The target is a DUF2493 domain-containing protein: MRKGAQVSKIIIAGSRDIEYYDIERLIENAQANLGFSHISEVVSGCATGIDTLGIKWAEERNIPVKRFPADWERYGRVAGPMRNRQMAEYVGQSGYLVCVWDGKSRGTRNMIEEAKRVGIKRWIERI

The starting binder is a nanobody, numbered sequentially like the target: EVQLVESGGGLVQAGGSLRLSCVASGIDISDHFVAWYRQPPGNERDWVATIFKDLASYADSVKGRFTVSRDNAKNTLYLQMNSLEPEDTATYYCWDHDKKIWGQGTLVTVSS

Structure prediction before any mutation:
């Protein structure tokens, strides 16, 4: 019955060493392939690379950003995977992962795995 | 009933070793973020070590001396503590981050 009014939280994630990427096109591709239109919130792990580009993209459009920086002081080297699980649980099954992955980054692989664990729909651009 | 039960604490001389265990019941911790914390007398709980699958991380104060591990068949988390110092004296707690559950704690006293 009701459609199109669904608010969607999206995780924008990817490899940390990517300095430039067309985030607008990435989002347009994800929307077309996953079937969502309204983005209520961008969720970010605050890493360098794609995470940072995604935050900038959202801020330029006045889309709220929910930040999940890794708590290195409290959780040490497992803080990254822990933060990724928190993000996936925060967005839940109705959320989306929009991702740029070089096929090598273990952090990005973990984010994809955590999204899959929750049942989050994923758009992944391999580079 | 879900619980975490620590054991293996006691009195040990400086330079000595202890192995702590944390047995989980009522939950399977094999895919969880599980950790050791410690609370020195009169202080707050401090993070010691965390393990997730084959990835482990340690506080700087214990790095190289302590090893966290687990046996998924026994649903048990371990902390091997070597080269103990008086500053390691504390009640040691097991923490399941996924379920937000603490164990009851086991006391370690390191004498000089």
């Amino acid at each position: 019955m009701r459609k199109g009014a669904q608010v969607s939280k999206i995780i924008i994630a990817g490899s940390r060493d990517i300095e430039y990427y067309d985030i607008e096109r990435l989002i347009e591709n994800a929307q077309a392939n996953l079937g969502f239109s309204h983005i209520s919130e961008v969720v970010s792990g605050c890493a360098t690379g794609i995470d940072t580009l995604g935050i900038k993209w959202a801020e330029e459009r006045n889309i709220p950003v929910k930040r999940f920086p890794a708590d290195w002081e409290r959780y040490g080297r497992v803080a990254g995977p822990m933060r990724n699980r928190q993000m996936a649980e925060y967005v839940g099954q109705s959320g989306y992962l929009v991702c740029v992955w070089d096929g090598k980054s273990r952090g990005t692989r973990n984010m994809i795995e955590e999204a899959k664990r929750v049942g989050i729909k994923r758009w992944i651009e391999r580079i | 009933e879900v619980q975490l039960v620590e054991s293996g604490g006691g009195l040990v001389q400086a330079g000595g070793s202890l192995r702590l265990s944390c047995v989980a019941s009522g939950i399977d911790i094999s895919d969880h973020f599980v950790a050791w914390y410690r609370q020195p007398p009169g202080n707050e709980r401090d993070w010691v070590a965390t393990i997730f699958k084959d990835l482990a991380s340690y506080a700087d104060s214990v790095k190289g001396r302590f090893t966290v591990s687990r046996d998924n068949a026994k649903n048990t988390l371990y902390l091997q503590m070597n080269s103990l110092e008086p500053e390691d004296t504390a009640t040691y707690y097991c923490w399941d981050h996924d379920k937000k559950i603490w164990g009851q704690g086991t006391l370690v006293t390191v004498s000089s």

Every structure and verdict here comes from computation, not measurement.

## Positions 31 and 56

The binder swaps D to E at position 31 (CDR1) and A to L at position 56 (CDR2). D31 forms salt bridges with target R85 and R117, plus a backbone hydrogen bond to R85; A56 grazes target R77 and V78. Is this mutant a poorer binder?

No, it is predicted to be equivalent, so the starting design remains the current lead. E31 keeps only the backbone bond and L56 stays peripheral, suggesting those salt bridges are dispensable.

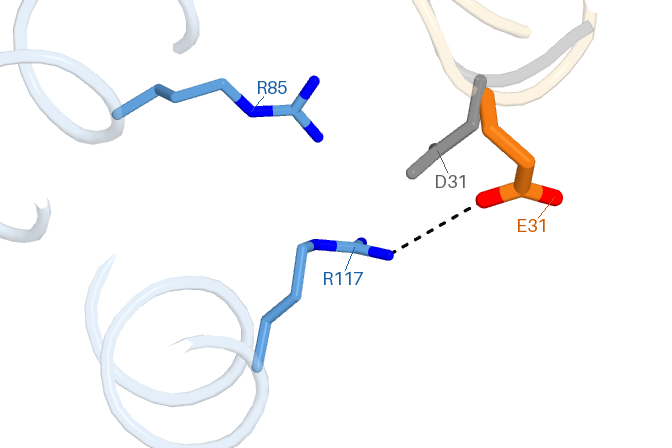
D to E at position 31 near target R85 and R117, with the old side chain gray, the new one orange and target residues blue. The close-ups each come from a single predicted structure, whose polar contacts are dashed; only those that persist from model to model count as bonds in the text.

## Positions 33 and 52

Binder F33 (CDR1) lies against target P81, M82 and R85, and binder F52 (CDR2) against P81 and R85. Are F to V at position 33 and F to Y at position 52 favourable for binding?

They are predicted to be strongly unfavourable. The binder shifts: both residues meet target Y75, and Y52 also reaches M82. Losing the aromatic cover over P81 and R85 may be responsible.

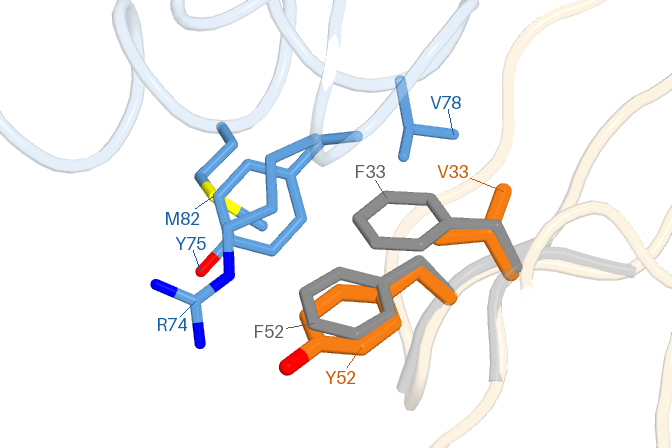
F to V at position 33 and F to Y at position 52 near target Y75 and M82, with the old binder overlaid on the new pose.

## Positions 33 and 58

Do F to M at position 33, over target P81, M82 and R85, and Y to L at position 58, a CDR2 site without stable contact, reduce affinity?

Yes, predicted affinity falls. M33 keeps P81 and M82 but loses R85, perhaps because a flexible chain cannot replace a flat ring, though L58, still out of contact, could contribute.

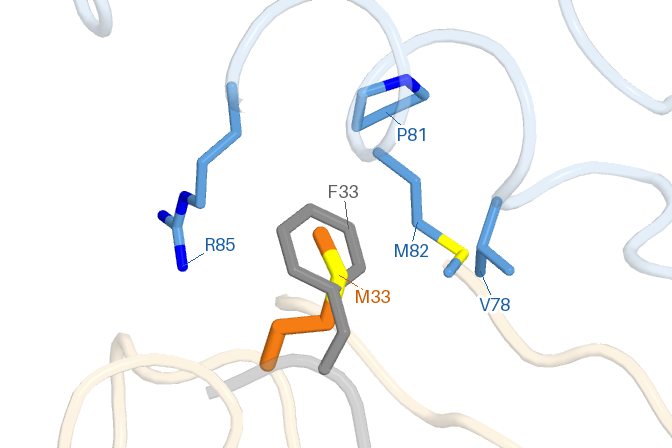
F to M at position 33 near target P81, M82 and R85.

## Positions 53 and 55

In CDR2, K53 makes no lasting contact and L55 rests on target V78 and P81. Do K to H at position 53 and L to I at position 55 make a poorer binder?

No, the mutant is predicted to bind better and becomes the current lead. H53 stays clear, I55 meets target R77 and V78, and binder F33 gains V78. Closer hydrophobic packing may help, but neither swap is isolated.

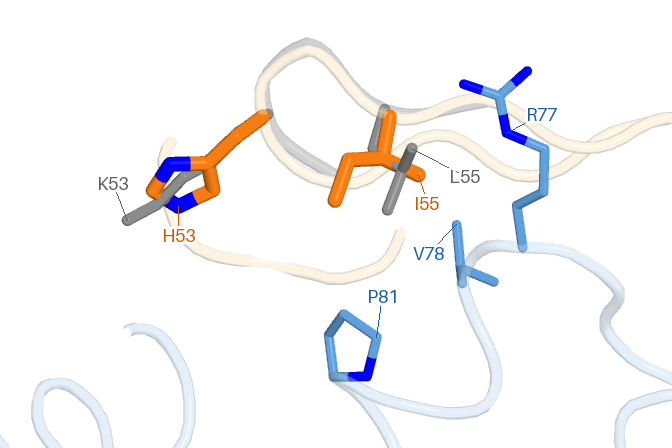
K to H at position 53 and L to I at position 55 near target R77, V78 and P81.

## Positions 55 and 57

Binder I55 touches target R77 and V78; binder S57 (CDR2) touches target G76 and hydrogen-bonds to Y75's backbone. Are I to F at position 55 and S to D at position 57 favourable?

They are predicted to be unfavourable. F55 moves to target P81 and R106, while D57 contacts G76 and R77, bonding to R77's backbone. Uncovering V78 may outweigh these gains.

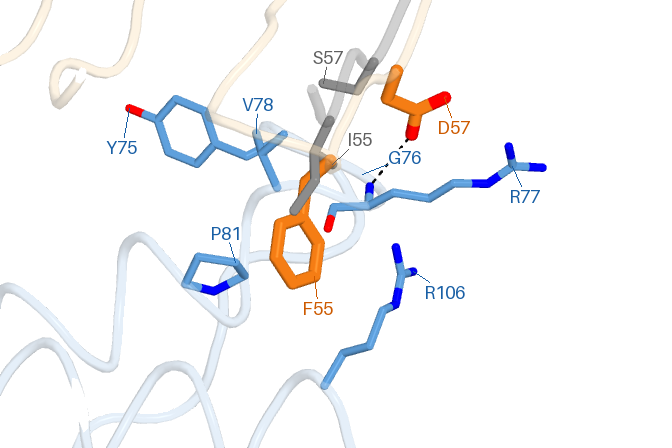
I to F at position 55 and S to D at position 57 near target G76, R77, P81 and R106.

## Positions 50 and 57

Binder T50 (CDR2) touches only target V78, while S57 sits by target Y75 and G76. Do T to I at position 50 and S to A at position 57 reduce affinity?

No, predicted affinity rises, and both swaps enter the current lead. I50 spans target Y75, V78 and M82, and A57 rests on Y75. Broader nonpolar contact plausibly outweighs the loss of serine's hydrogen bond and binder D31's bridge to R117.

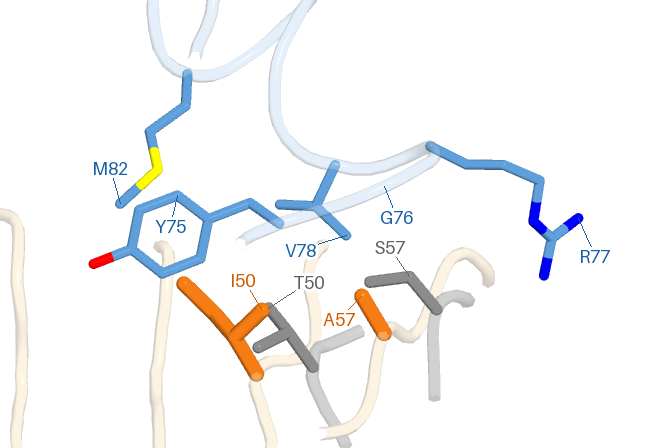
T to I at position 50 and S to A at position 57 near target Y75, V78 and M82.

## Positions 50 and 98

Binder I50 covers target Y75, V78 and M82; binder D98 (CDR3) forms a salt bridge with target R85, close to the like-charged E89. Do I to L at position 50 and D to S at position 98 make a poorer binder?

Yes, a far poorer one in the prediction. L50 keeps the same partners, while S98 only brushes R85, so the lost bridge is one suspect.

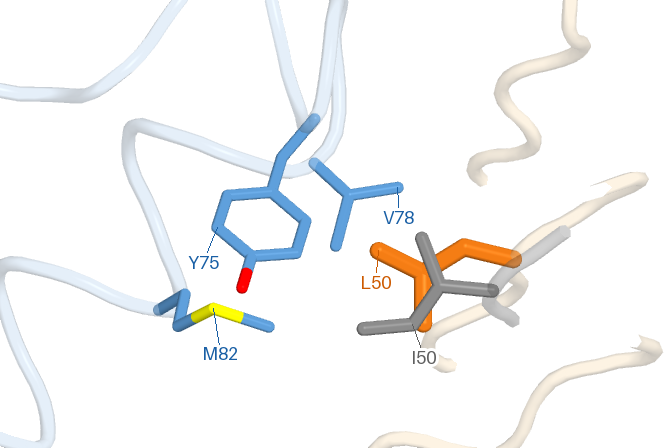
I to L at position 50 near target Y75, V78 and M82.

## Position 98

Is D to S at position 98 alone, replacing the partner of target R85, favourable?

It is predicted to be unfavourable. Serine hardly reaches R85, and the bridge apparently matters more than any repulsion from target E89. The previous mutant fell further, implying that L50 also costs something its contacts do not reveal.

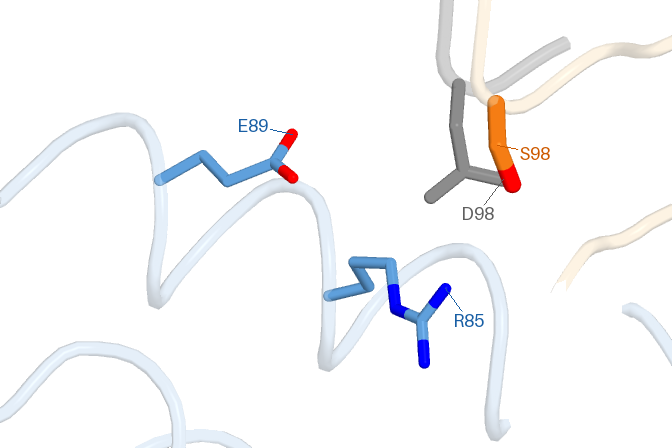
D to S at position 98 near target R85 and E89.

## Positions 33 and 50

Binder F33 covers target V78, P81, M82 and R85, and binder I50 shares V78 and M82 and adds Y75. Do F to Y at position 33 and I to V at position 50 reduce affinity?

Yes, predicted affinity drops sharply, despite new hydrogen bonds elsewhere. Y33 keeps its partners, but V50 loses M82 and binder F52 loses P81. The added hydroxyl or the shorter side chain may loosen packing.

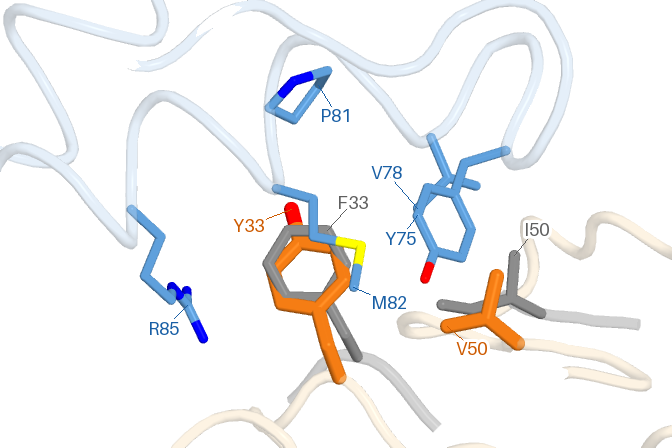
F to Y at position 33 and I to V at position 50 near target Y75, V78, P81 and M82.

## Position 33

Does F to L at position 33, the ring over target V78, P81, M82 and R85, make a poorer binder?

Yes, it is predicted to be much poorer, although binder D46 gains a salt bridge to target R74. L33 loses V78 and P81, suggesting that hydrophobicity without the ring's breadth is insufficient.

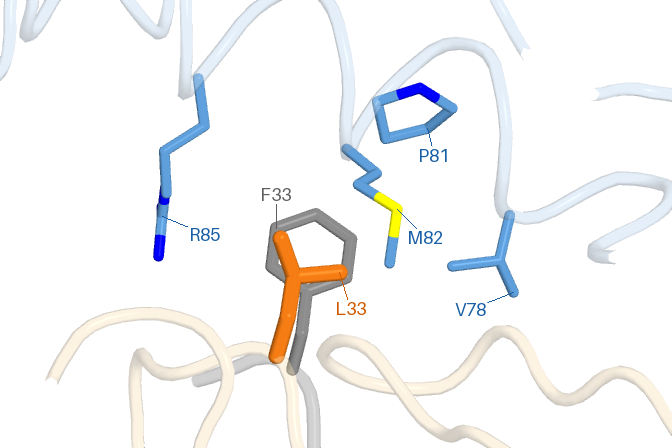
F to L at position 33 near target V78, P81, M82 and R85.

## Positions 31 and 55

Binder D31 holds target R85 by salt bridge and backbone bond; I55 touches target R77 and V78. Are D to W at position 31 and I to M at position 55 favourable or unfavourable?

Neither; the prediction looks neutral, and the current lead stands. W31 keeps the backbone bond and M55 moves to target P81. The bridge again seems expendable, and another nonpolar contact may serve at 55.

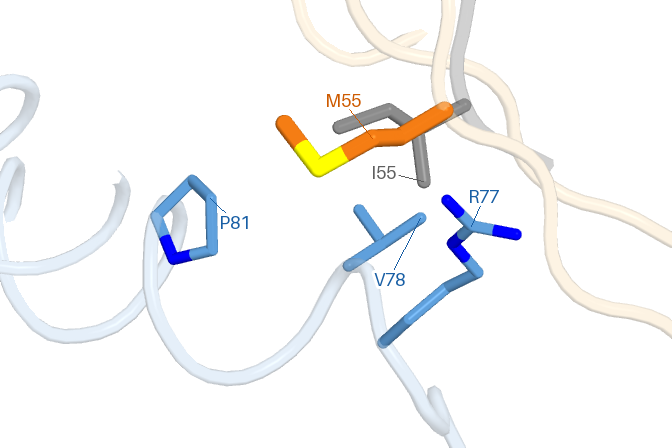
I to M at position 55 near target R77, V78 and P81.

## Position 97

Binder H97 (CDR3) leans on target M82. Does H to L at position 97 reduce affinity?

No, predicted affinity holds steady, and the swap is not kept. L97 also touches M82, while binder I50 loses it, so either side chain seems adequate here.

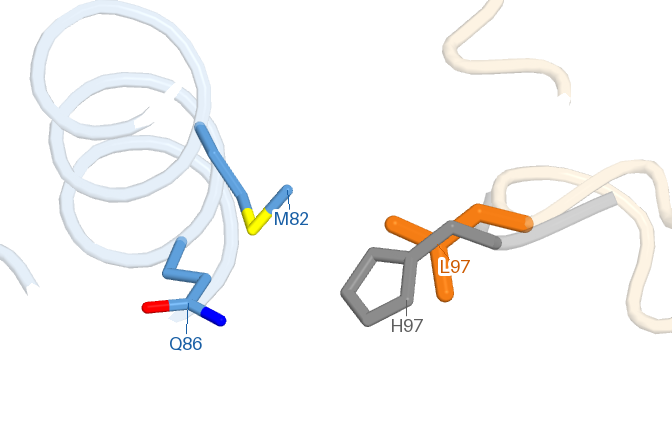
H to L at position 97 near target M82 and Q86.

## Positions 50 and 57

Binder I50 and A57 both touch target Y75, and I50 also covers V78 and M82. Do I to F at position 50 and A to V at position 57 make a poorer binder?

Yes, it is predicted to be poorer. F50 loses V78, V57 moves to target G76, R77 and V78, and binder W47 loses Y75. The extra bulk may crowd this patch.

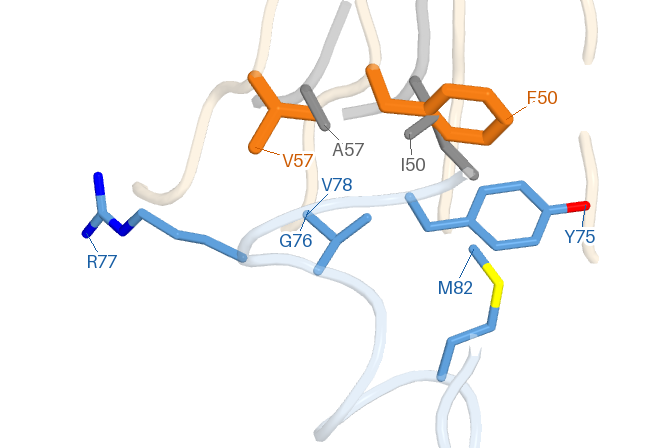
I to F at position 50 and A to V at position 57 near target Y75, G76, R77, V78 and M82.

## Position 98

Binder D98 pairs with target R85 beside E89. Is D to E at position 98 favourable?

It is predicted to be unfavourable. E98 keeps the bridge, packs against R85 and stays near E89, so contacts do not explain the decline. Side-chain length may matter alongside charge.

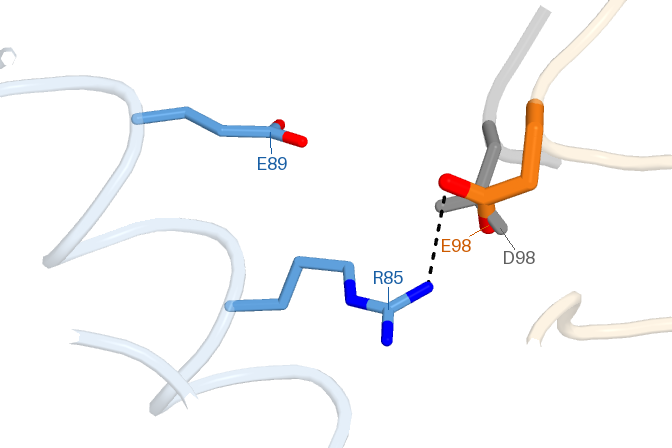
D to E at position 98 near target R85 and E89.

## Positions 52 and 55

Binder F52 covers target P81 and R85, and I55 covers R77 and V78. Do F to P at position 52 and I to L at position 55 reduce affinity?

Yes, predicted affinity falls steeply, and the binder cannot be placed reliably. The starting design tolerated L55, so proline is the likelier cause: it removes the aromatic ring and may distort CDR2.

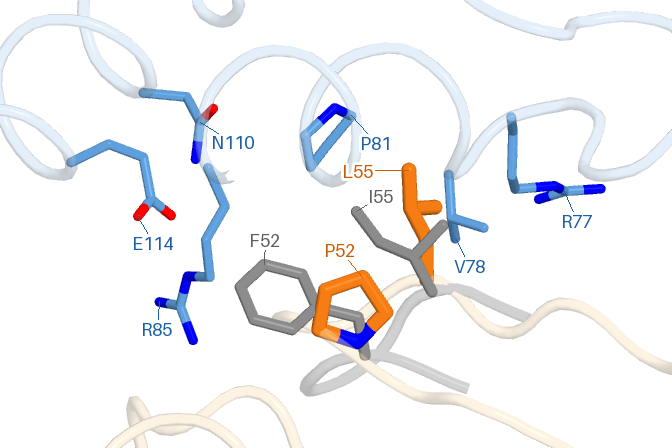
F to P at position 52 and I to L at position 55 near target R77, V78, P81 and R85.

## Position 52

Does F to W at position 52, over target P81 and R85, make a poorer binder?

No, the mutant is predicted to bind better and becomes the current lead. W52 touches only P81, so the contacts alone do not explain the gain; the broader ring may fit the proline better.

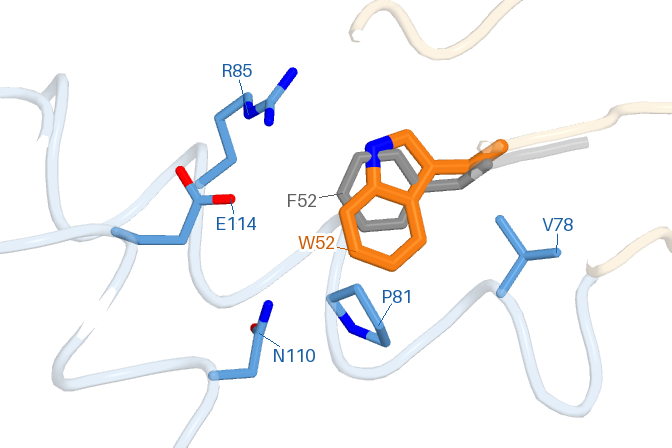
F to W at position 52 near target V78, P81 and R85.

## Positions 31 and 55

Binder D31 engages target R85, and I55 rests on target R77 and V78. Are D to G at position 31 and I to Q at position 55 favourable?

They are predicted to be strongly unfavourable. G31 keeps only the backbone bond, and Q55 just grazes V78. Earlier mutants tolerated losing the bridge at 31, so polar Q55 or glycine's flexibility seems likelier to blame.

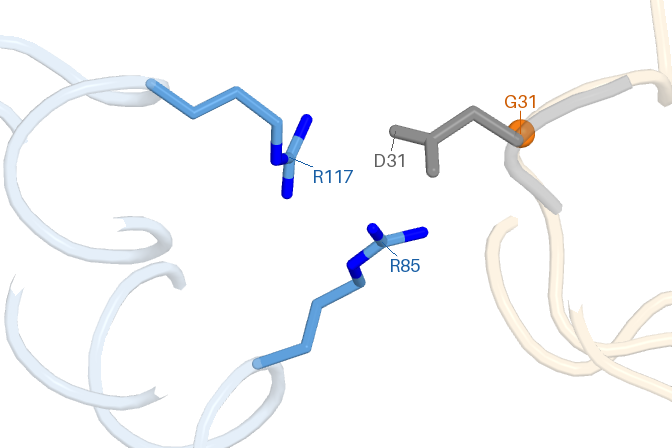
D to G at position 31 near target R85 and R117.

## What the target wants

The best design carries I50, W52, H53, I55 and A57, and is predicted to bind far better than the start, with a confidently modelled interface: EVQLVESGGGLVQAGGSLRLSCVASGIDISDHFVAWYRQPPGNERDWVAIIWHDIAAYADSVKGRFTVSRDNAKNTLYLQMNSLEPEDTATYYCWDHDKKIWGQGTLVTVSS

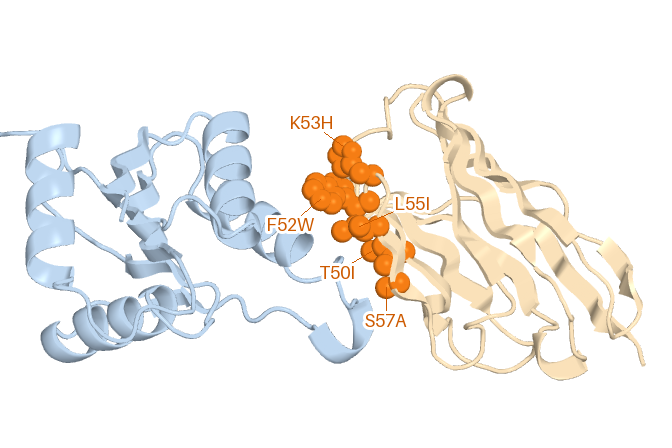
The final complex, target pale blue and binder pale orange, with changed side chains as orange spheres.

The predictions favor nonpolar cover over target Y75, V78, P81 and M82. On the binder, that means phenylalanine at 33, isoleucine at 50, tryptophan at 52, an aliphatic side chain at 55 and small alanine at 57, with framework W47 against target R74 and Y75. Target R85 is best matched by aspartate at 98 and a backbone hydrogen bond from 31. Positions 31 and 97 tolerate some variation.

The predictions disfavor shrinking the ring at 33 and putting serine or glutamate at 98. From paired swaps, and so less certainly, they also warn against reshaping 50, proline at 52, glutamine at 55 and glycine at 31.